# Substitutions in a minibinder against an NlpC/P60 domain-containing protein

The target is an NlpC/P60 domain-containing protein from Geodermatophilaceae.

Target sequence: MGWWRQQRPGLRHPAGRGVWGFDCSGLTEYAYAQAGIRIGGTSREQYNRFSGNRVAVGDLQPGDLLFWDDGRANPTSGAIVHVALYIGGGQMVEAPDRGQTVRISSARTSSSTYFGAVRPTG

Starting minibinder sequence: MPFSIEELARRLRSPPPEEKREARREIAEARRSRGEEEVTEEEVINHVAARMIEKAVEELENQ

This is the structural model for those sequences.
């Protein structure tokens, strides 16, 4: 549990595997580890583990996980490439791409690649 | 020690003023070597968010 401590000095970002810092599913995994909940190591695992608890956009609450696919036709959960943590107020926290830091963004639920949301807390 | 998901979300949306001030100072210091650019509120908020996640991780490691 020390891999992110190796990314010093200067501006810090959560470290994932490899050189480029946190990937998207590592950030959500960390947030839920704080709450004692195991959600899985990849975005696809996180969706699949909680797909029985899907959440409509109008019902989003802080803690819900939001997912996006790769833009293929008729995507299944295997097409998921991104996850973020909804934090309320129409906002989410995410680790968007390699080399980018954690950021707070508008929840992109109107995106054409938006796949859906799940609620790990039940 | 650990925050609930709801408390983490609240702090990310509304960071304490002292955290924002420190983040603004750190960003400005980093930019002195590259020339003058204004530090935006968005950049401050993102910097604080990254720091909050890092601190949560460090606290888990120090249990």
């Amino acid at each position: 549990m020390g891999w992110w401590r190796q990314q010093r000095p200067g501006l810090r970002h959560p470290a994932g595997r490899g050189v480029w810092g946190f990937d998207c599913s590592g950030l959500t995994e960390y947030a839920y580890a704080q709450a004692g909940i195991r959600i899985g190591g990849t975005s696809r695992e996180q969706y699949n583990r909680f797909s029985g608890n899907r959440v409509a956009v109008g019902d989003l609450q802080p803690g819900d996980l939001l997912f996006w696919d790769d833009g293929r036709a008729n995507p299944t959960s295997g097409a998921i490439v991104h996850v973020a943590l909804y934090i309320g107020g129409g906002q989410m926290v995410e680790a968007p791409d390699r080399g980018q830091t954690v950021r707070i963004s508008s929840a992109r639920t109107s995106s054409s690649t938006y796949f859906g949301a799940v609620r790990p807390t039940g | 020690m650990p925050f609930s998901i709801e408390e983490l979300a609240r702090r990310l949306r509304s960071p304490p003023p002292e955290e924002k001030r420190e983040a603004r100072r750190e960003i400005a210091e980093a930019r002195r070597s590259r020339g003058e650019e204004e530090v935006t509120e968005e950049e401050v908020i993102n910097h604080v968010a990254a720091r909050m996640i890092e601190k949560a991780v460090e606290e888990l490691e120090n249990q």

All structures and binding effects described here are predicted by computation, not measured.

## Mutant 1

Changing binder arginine 13 to lysine, asparagine 46 to glutamate and valine 57 to methionine is predicted to impair binding. In the starting design, Arg13 in helix 1 rests on target Ile87 and Gly88. In helix 3, Asn46 hydrogen-bonds to the backbone of target Ile104, and Val57 meets target Tyr30. The mutant cannot be placed reliably, and no single substitution can be blamed. The starting design remains the template, the best design so far.

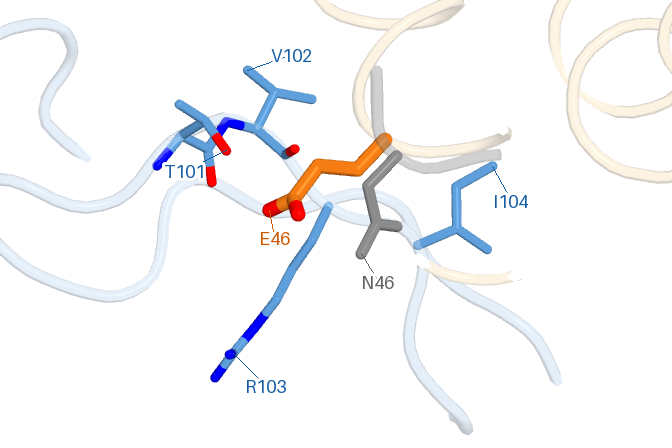
Asparagine 46 to glutamate, overlaid on the template pose near target Arg103 and Ile104, with the old side chain gray, the new one orange and target residues blue. Dashes in these pictures mark polar contacts in a single prediction; the text goes by what most predictions agree on, which may be fewer bonds.

## Mutant 2

Substituting phenylalanine 3 to tyrosine, in the binder's N-terminal loop, is predicted to boost binding. Phe3 only grazes target Gln34, whereas Tyr3 forms a backbone hydrogen bond with it. The binder also shifts, bringing its Val57 against target Phe22. The benefit may come from this repositioning more than from the added hydroxyl. Tyr3 is carried forward.

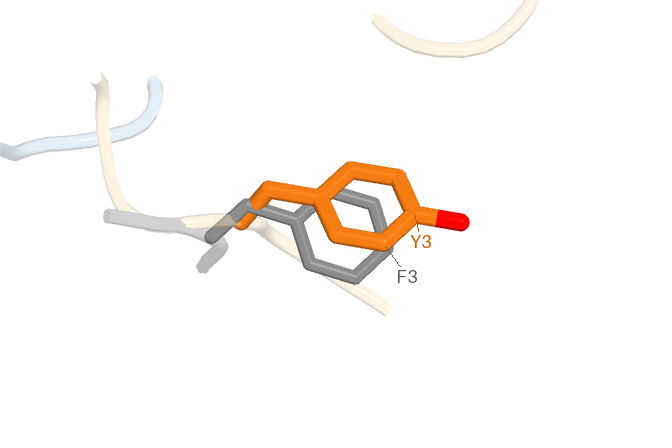
Phenylalanine 3 to tyrosine, with no target residue near enough to draw.

## Mutant 3

With binder tyrosine 3 changed to alanine, the mutant ranks about level with the template. The bond to target Gln34 disappears, but in the shifted pose binder Pro2 reaches target Ala35 and Thr121, and binder Leu12 reaches target Ile104. These contacts may compensate, and an aromatic ring appears dispensable here. The template keeps Tyr3.

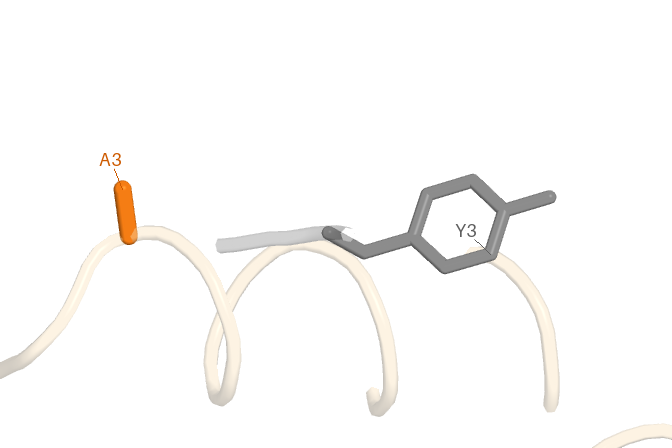
Tyrosine 3 to alanine, with the template overlaid on the new pose.

## Mutant 4

Together, alanine 50 to isoleucine and glutamine 63 to aspartate are predicted to destabilize the complex greatly. Binder Ala50 in helix 3 lightly brushes target Val102, and the terminal Gln63 has no lasting partner. No credible pose emerges for the mutant, which is dropped. A branched side chain might crowd position 50, but its effect cannot be separated from that of the new terminal charge.

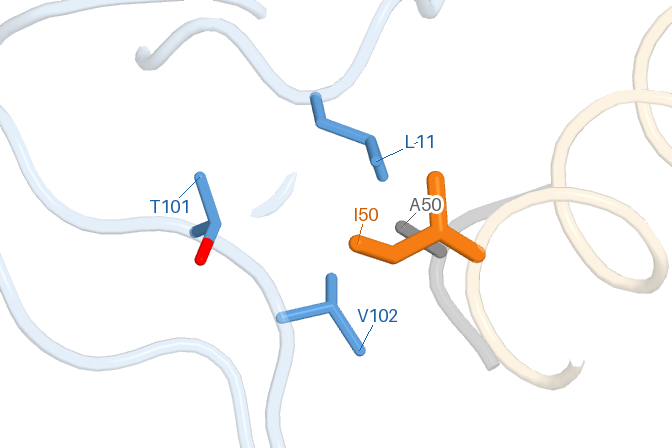
Alanine 50 to isoleucine, near target Leu11, Thr101 and Val102.

## Mutant 5

The mutant combining arginine 13 to isoleucine with valine 57 to isoleucine ranks far lower than the template. Binder Arg13 had lain against target Ile87 and Gly88, and binder Val57 against target Phe22 and Tyr30, but the binding mode is now uncertain. Although both sites offer nonpolar partners, isoleucine may have an unsuitable shape for one or both. Neither substitution is kept.

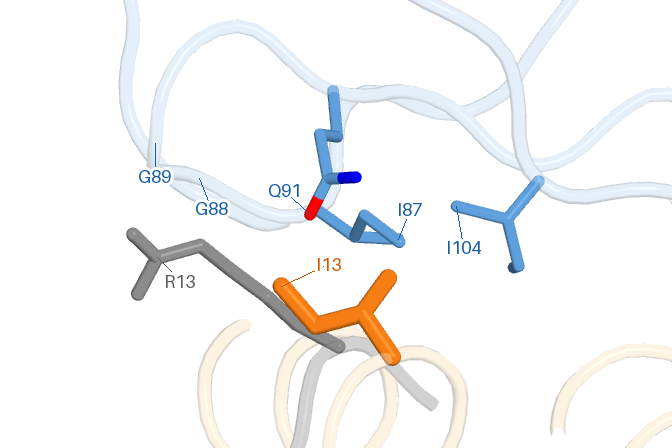
Arginine 13 to isoleucine, overlaid on the template pose near target Ile87, Gly88 and Gln91.

## Mutant 6

Changing isoleucine 45 to lysine in binder helix 3 leaves predicted binding essentially unchanged. The pose shifts, yet lysine leans on target Ile104 as isoleucine did. Its methylene chain probably supplies enough nonpolar surface for this contact. With no advantage gained, Ile45 stays.

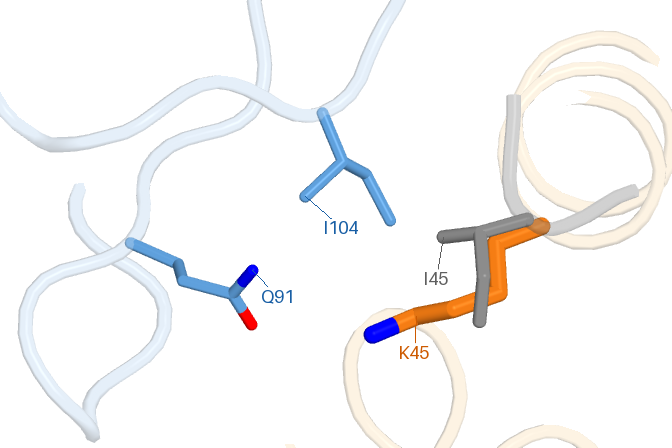
Isoleucine 45 to lysine, beside target Gln91 and Ile104.

## Mutant 7

Substituting valine 57 to alanine in binder helix 3 is expected to enhance affinity. Valine touches target Phe22 and Tyr30, while alanine retains Tyr30. As the binder resettles, its Ile53 gains contact with target Leu27. A smaller side chain plausibly lets the helix sit more snugly against this aromatic surface. Ala57 enters the template.

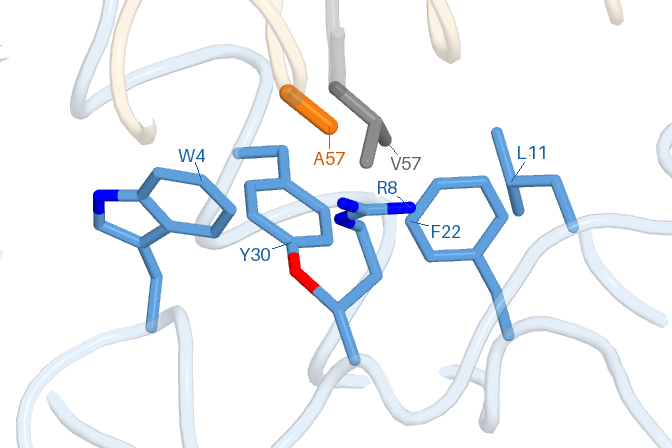
Valine 57 to alanine, near target Trp4, Phe22 and Tyr30.

## Mutant 8

Serine 4 to tyrosine, paired with leucine 60 to methionine, is predicted to diminish binding. In binder helix 3, Met60 preserves leucine's contacts with target Tyr30 and Ala33. More changes at the N-terminus: binder Tyr4 and Met1 settle on target Gln34 and Pro62, respectively, while binder Tyr3 loses its bond to Gln34 and binder Ile5 leaves target Gly63. This exchange may be unfavorable, though neither substitution is tested alone. The template stands.

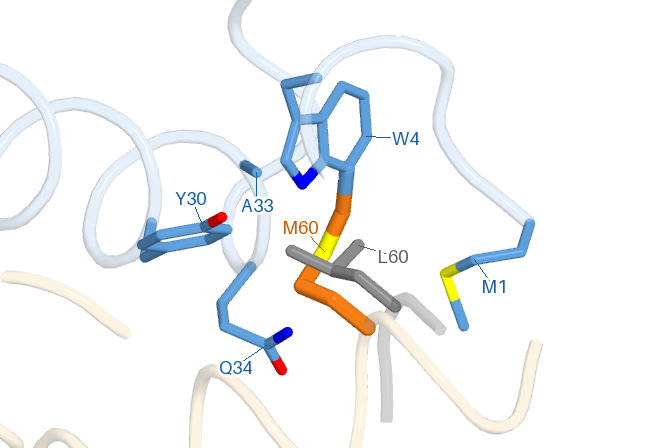
Leucine 60 to methionine, near target Trp4, Tyr30, Ala33 and Gln34.

## Mutant 9

Changing isoleucine 5 to arginine and histidine 47 to valine is expected to reduce affinity sharply. Binder Ile5 in helix 1 nestles against target Ala31, Tyr32 and Gly63, whereas His47 in helix 3 has no persistent target contact. The mutant has no dependable pose and is discarded. Placing a long, charged side chain in a largely nonpolar site is the likelier cause, though unproven.

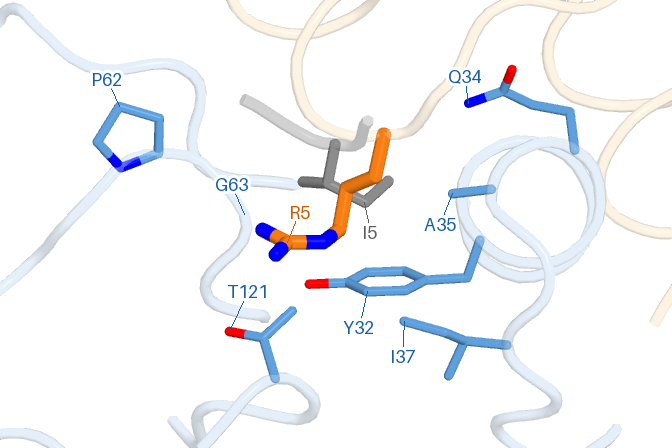
Isoleucine 5 to arginine, overlaid on the template pose near target Tyr32, Ala35 and Gly63.

## Mutant 10

Three substitutions in binder helix 3, glutamate 42 to glutamine, isoleucine 53 to methionine and glutamate 61 to aspartate, are jointly predicted to stabilize the complex. Gln42 hydrogen-bonds to the backbone of target Ile104, where glutamate had no regular partner. Flexible Met53 keeps target Phe22 and Leu27 and extends to Tyr30 and Ala31. Asp61 retains the salt bridge to target Arg5 and adds a backbone hydrogen bond with it. Any of these could contribute, and all are carried forward.

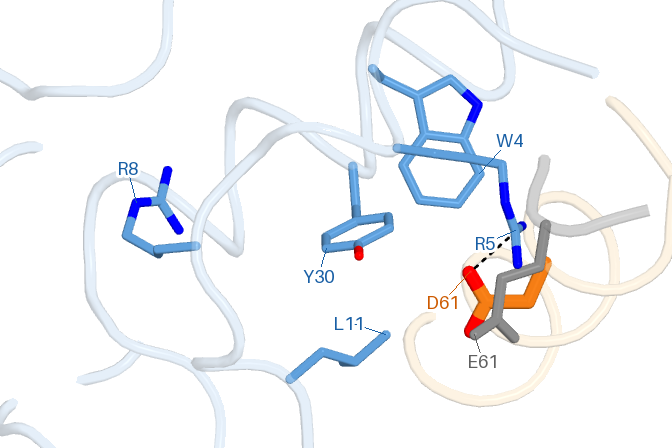
Glutamate 61 to aspartate, near target Trp4, Arg5 and Tyr30.

## Mutant 11

Predicted affinity is about the same after changing binder leucine 60 to histidine. The ring still meets target Tyr30 and Ala33 but gives up Trp4 and Gln34. Nearby, binder Asp61 trades its backbone bond with target Arg5 for a hydrogen bond to target Tyr30, perhaps offsetting the lost packing. Leu60 is retained.

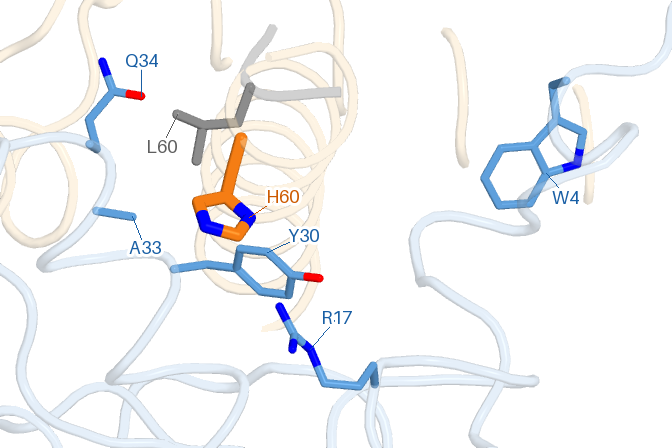
Leucine 60 to histidine, near target Trp4, Tyr30, Ala33 and Gln34.

## Mutant 12

Substituting leucine 8 to aspartate in binder helix 1 is predicted to impair binding severely. Leucine covers target Ala31, and with aspartate no well-defined complex is obtained. A carboxylate facing a methyl group would shed water without gaining a polar partner, which probably explains the penalty. The template keeps Leu8.

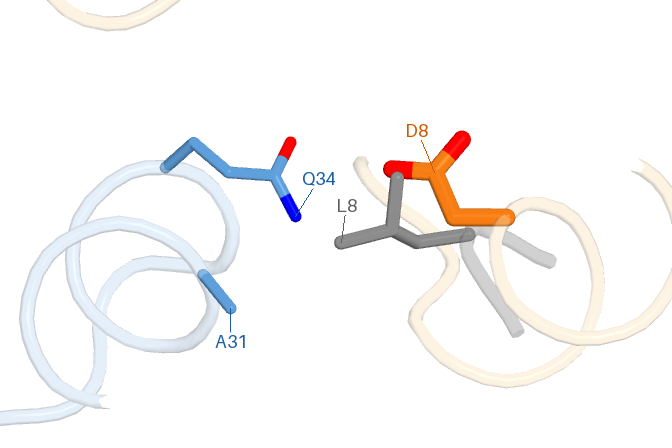
Leucine 8 to aspartate, overlaid on the template pose near target Ala31 and Gln34.

## Mutant 13

With binder arginine 13 changed to leucine, the mutant ranks far lower. Leucine holds target Ile87 but exchanges Gly88 for Gln91, and the binder moves. In helix 3, Leu60 loses target Trp4 and Gln34, and binder Asp61 loses its backbone bond to target Arg5. Arg13, which is kept, may therefore help set the orientation of the whole binder.

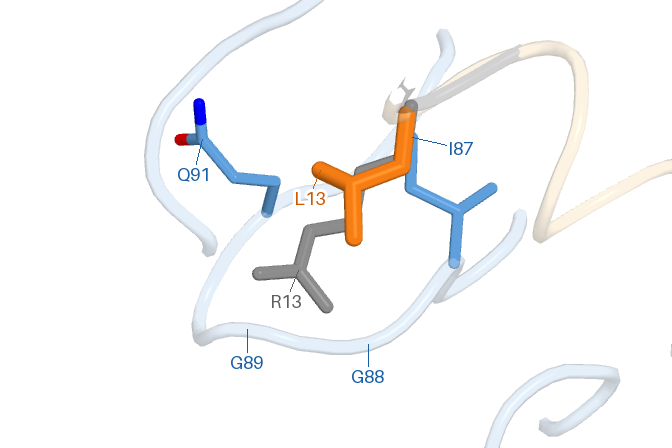
Arginine 13 to leucine, beside target Ile87, Gly88, Gly89 and Gln91.

## Mutant 14

Alanine 9 to threonine and glutamate 54 to aspartate together are predicted to improve binding. In binder helix 1, Thr9 keeps target Ile87 and adds Pro62 and Leu85. In helix 3, Glu54 had rested on target Pro14, while the shorter Asp54 forms a salt bridge with target Arg12 and both touches and hydrogen-bonds to target Trp20.

Binder Ala57 also gains target Arg12, and binder Asp61 bonds to target Tyr30. These gains apparently outweigh some packing lost by binder Ile5 and Ala50. Both substitutions join the template, their separate shares unknown.

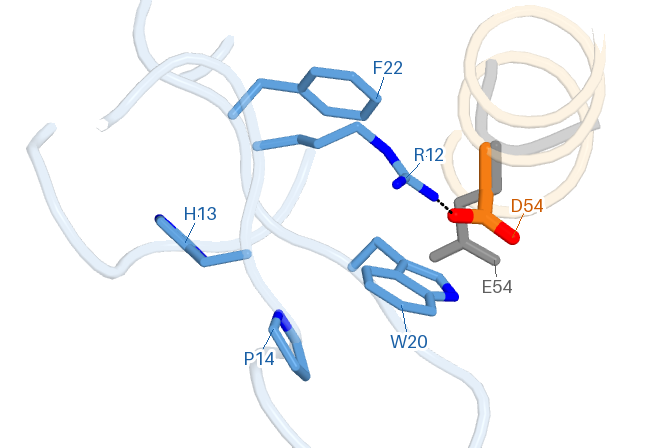
Glutamate 54 to aspartate, near target Arg12, Pro14 and Trp20.

## Mutant 15

Changing glutamate 58 to aspartate and leucine 60 to serine in binder helix 3 is predicted to diminish binding greatly. Position 58 loses only a marginal contact with target Arg12, but serine forfeits all of leucine's packing with target Trp4, Tyr30, Ala33 and Gln34, probably the heavier cost. In the altered pose, binder Ala56 gains target Tyr30, while the bonds from binder Tyr3 and Asp54 to target Gln34 and Trp20 break. The mutant is set aside.

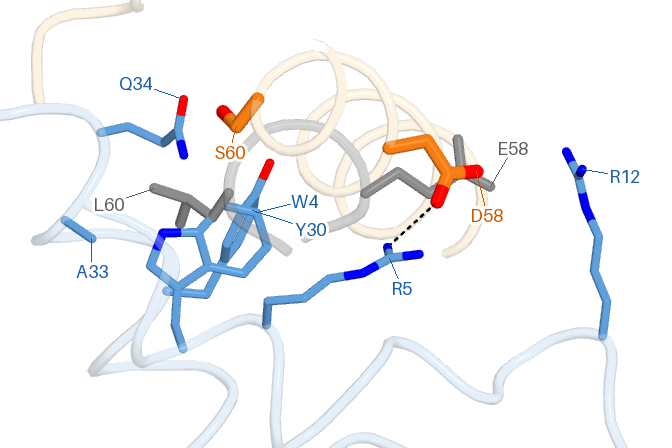
Leucine 60 to serine and glutamate 58 to aspartate, near target Trp4, Arg12 and Tyr30.

## Mutant 16

The combination of serine 4 to methionine, glutamine 42 to phenylalanine and alanine 57 to lysine ranks far lower than the template. It yields no trustworthy pose and is not kept. Binder Ser4 is peripheral, but phenylalanine lacks the amide that suits Gln42 to bonding with target Ile104. Lysine would bring bulk and positive charge to where Ala57 meets target Arg12, Phe22 and Tyr30. Either effect could contribute.

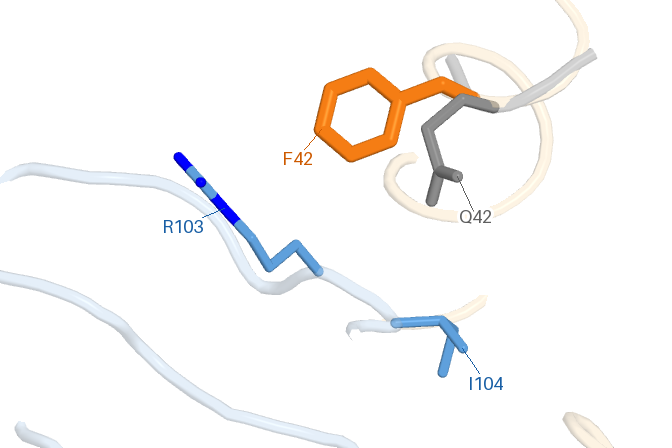
Glutamine 42 to phenylalanine, overlaid on the template pose near target Arg103 and Ile104.

## Mutant 17

Substituting binder alanine 57 to glutamate is predicted to destabilize the complex strongly. Glutamate lies against target Trp4 and Tyr30 instead of pairing with target Arg12. The binder is displaced, and its Asp54 loses both Arg12 and Trp20 of the target. As with valine, extra bulk here seems to hinder the seating of helix 3, so Ala57 stays.

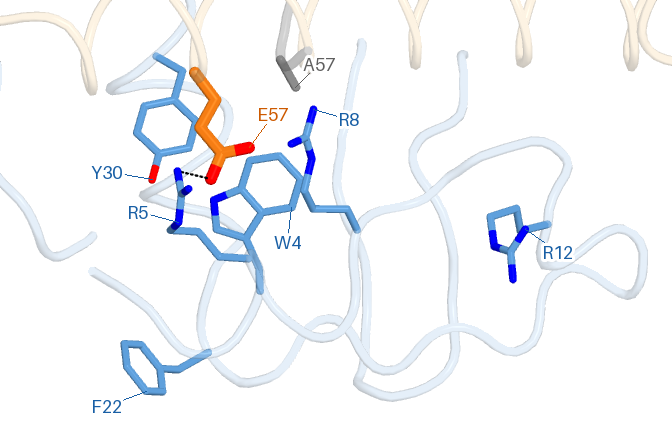
Alanine 57 to glutamate, near target Trp4, Arg12, Phe22 and Tyr30.

## Mutant 18

At the binder's C-terminus, glutamine 63 to isoleucine is expected to reduce affinity substantially. The residue swaps contact with target Met1 for a backbone hydrogen bond to target Arg5. Meanwhile, binder Asp54 parts from target Trp20, and binder Asp61 no longer packs against target Tyr30. These indirect losses may outweigh the new bond. Gln63 is retained.

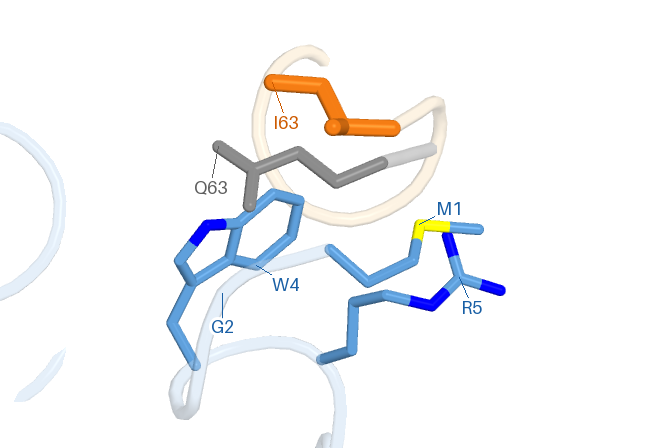
Glutamine 63 to isoleucine, near target Met1, Gly2, Trp4 and Arg5.

## Mutant 19

With proline 2 changed to valine in the binder's N-terminal loop, the mutant ranks lower. Both residues merely skim target Gln34, so local contacts do not explain the result. The distant binder Asp54 loses its hydrogen bond and packing with target Trp20, for unclear reasons. The template keeps Pro2.

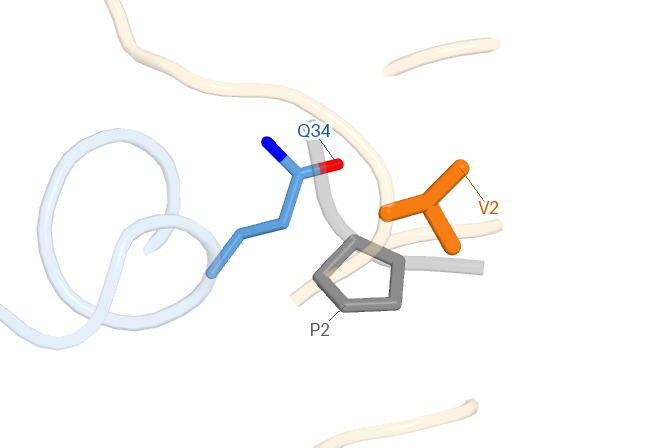
Proline 2 to valine, beside target Gln34.

## What the target wants from a binder

The best design is mutant 14, which ranks far higher than the start and has a confidently predicted interface. It carries Tyr3, Thr9, Gln42, Met53, Asp54, Ala57 and Asp61.

Final sequence: MPYSIEELTRRLRSPPPEEKREARREIAEARRSRGEEEVTEQEVINHVAARMMDKAAEELDNQ

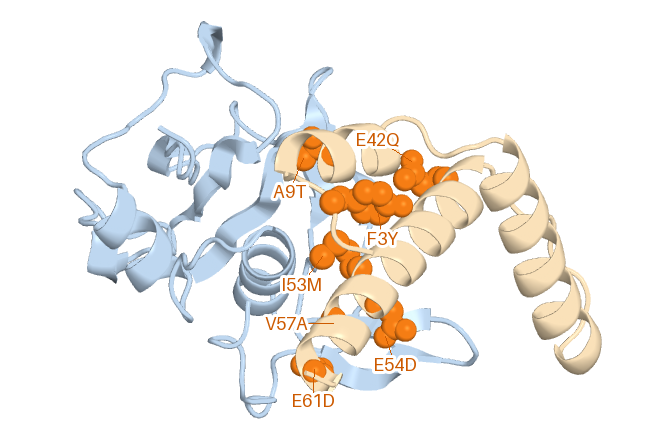
The final complex, with the target pale blue, the binder pale orange and side chains that differ from the start as orange spheres.

The predictions favor two helices with nonpolar contact faces and polar bonds at their edges. On binder helix 1, Ile5 and Leu8 cover target Ala31, Tyr32 and Ala35, while binder Thr9, Leu12 and Arg13 surround target Ile87. Positions 5 and 8 appear to need hydrophobic side chains, and position 13 favors arginine, since every mutant replacing it ranks lower.

On helix 3, the favored arrangement sets a flexible, nonpolar Met53, a small Ala57 and a sizable residue at 60, leucine or histidine, around target Tyr30. The short acidic side chains of binder Asp54 and Asp61 both pair with target Arg12 in the final model, and hydrogen-bond to target Trp20 and Tyr30, respectively. At the other end of the helix, the amide residues Gln42 and Asn46 bond to the backbone of target Ile104. Binder positions 3 and 45 are more permissive, accepting alanine and lysine, respectively.

The predictions disfavor charge on the nonpolar face of helix 1, bulk at position 57 and, less certainly, a small polar residue at 60. They also argue against changes, even near the termini, that pull binder Asp54 away from target Trp20.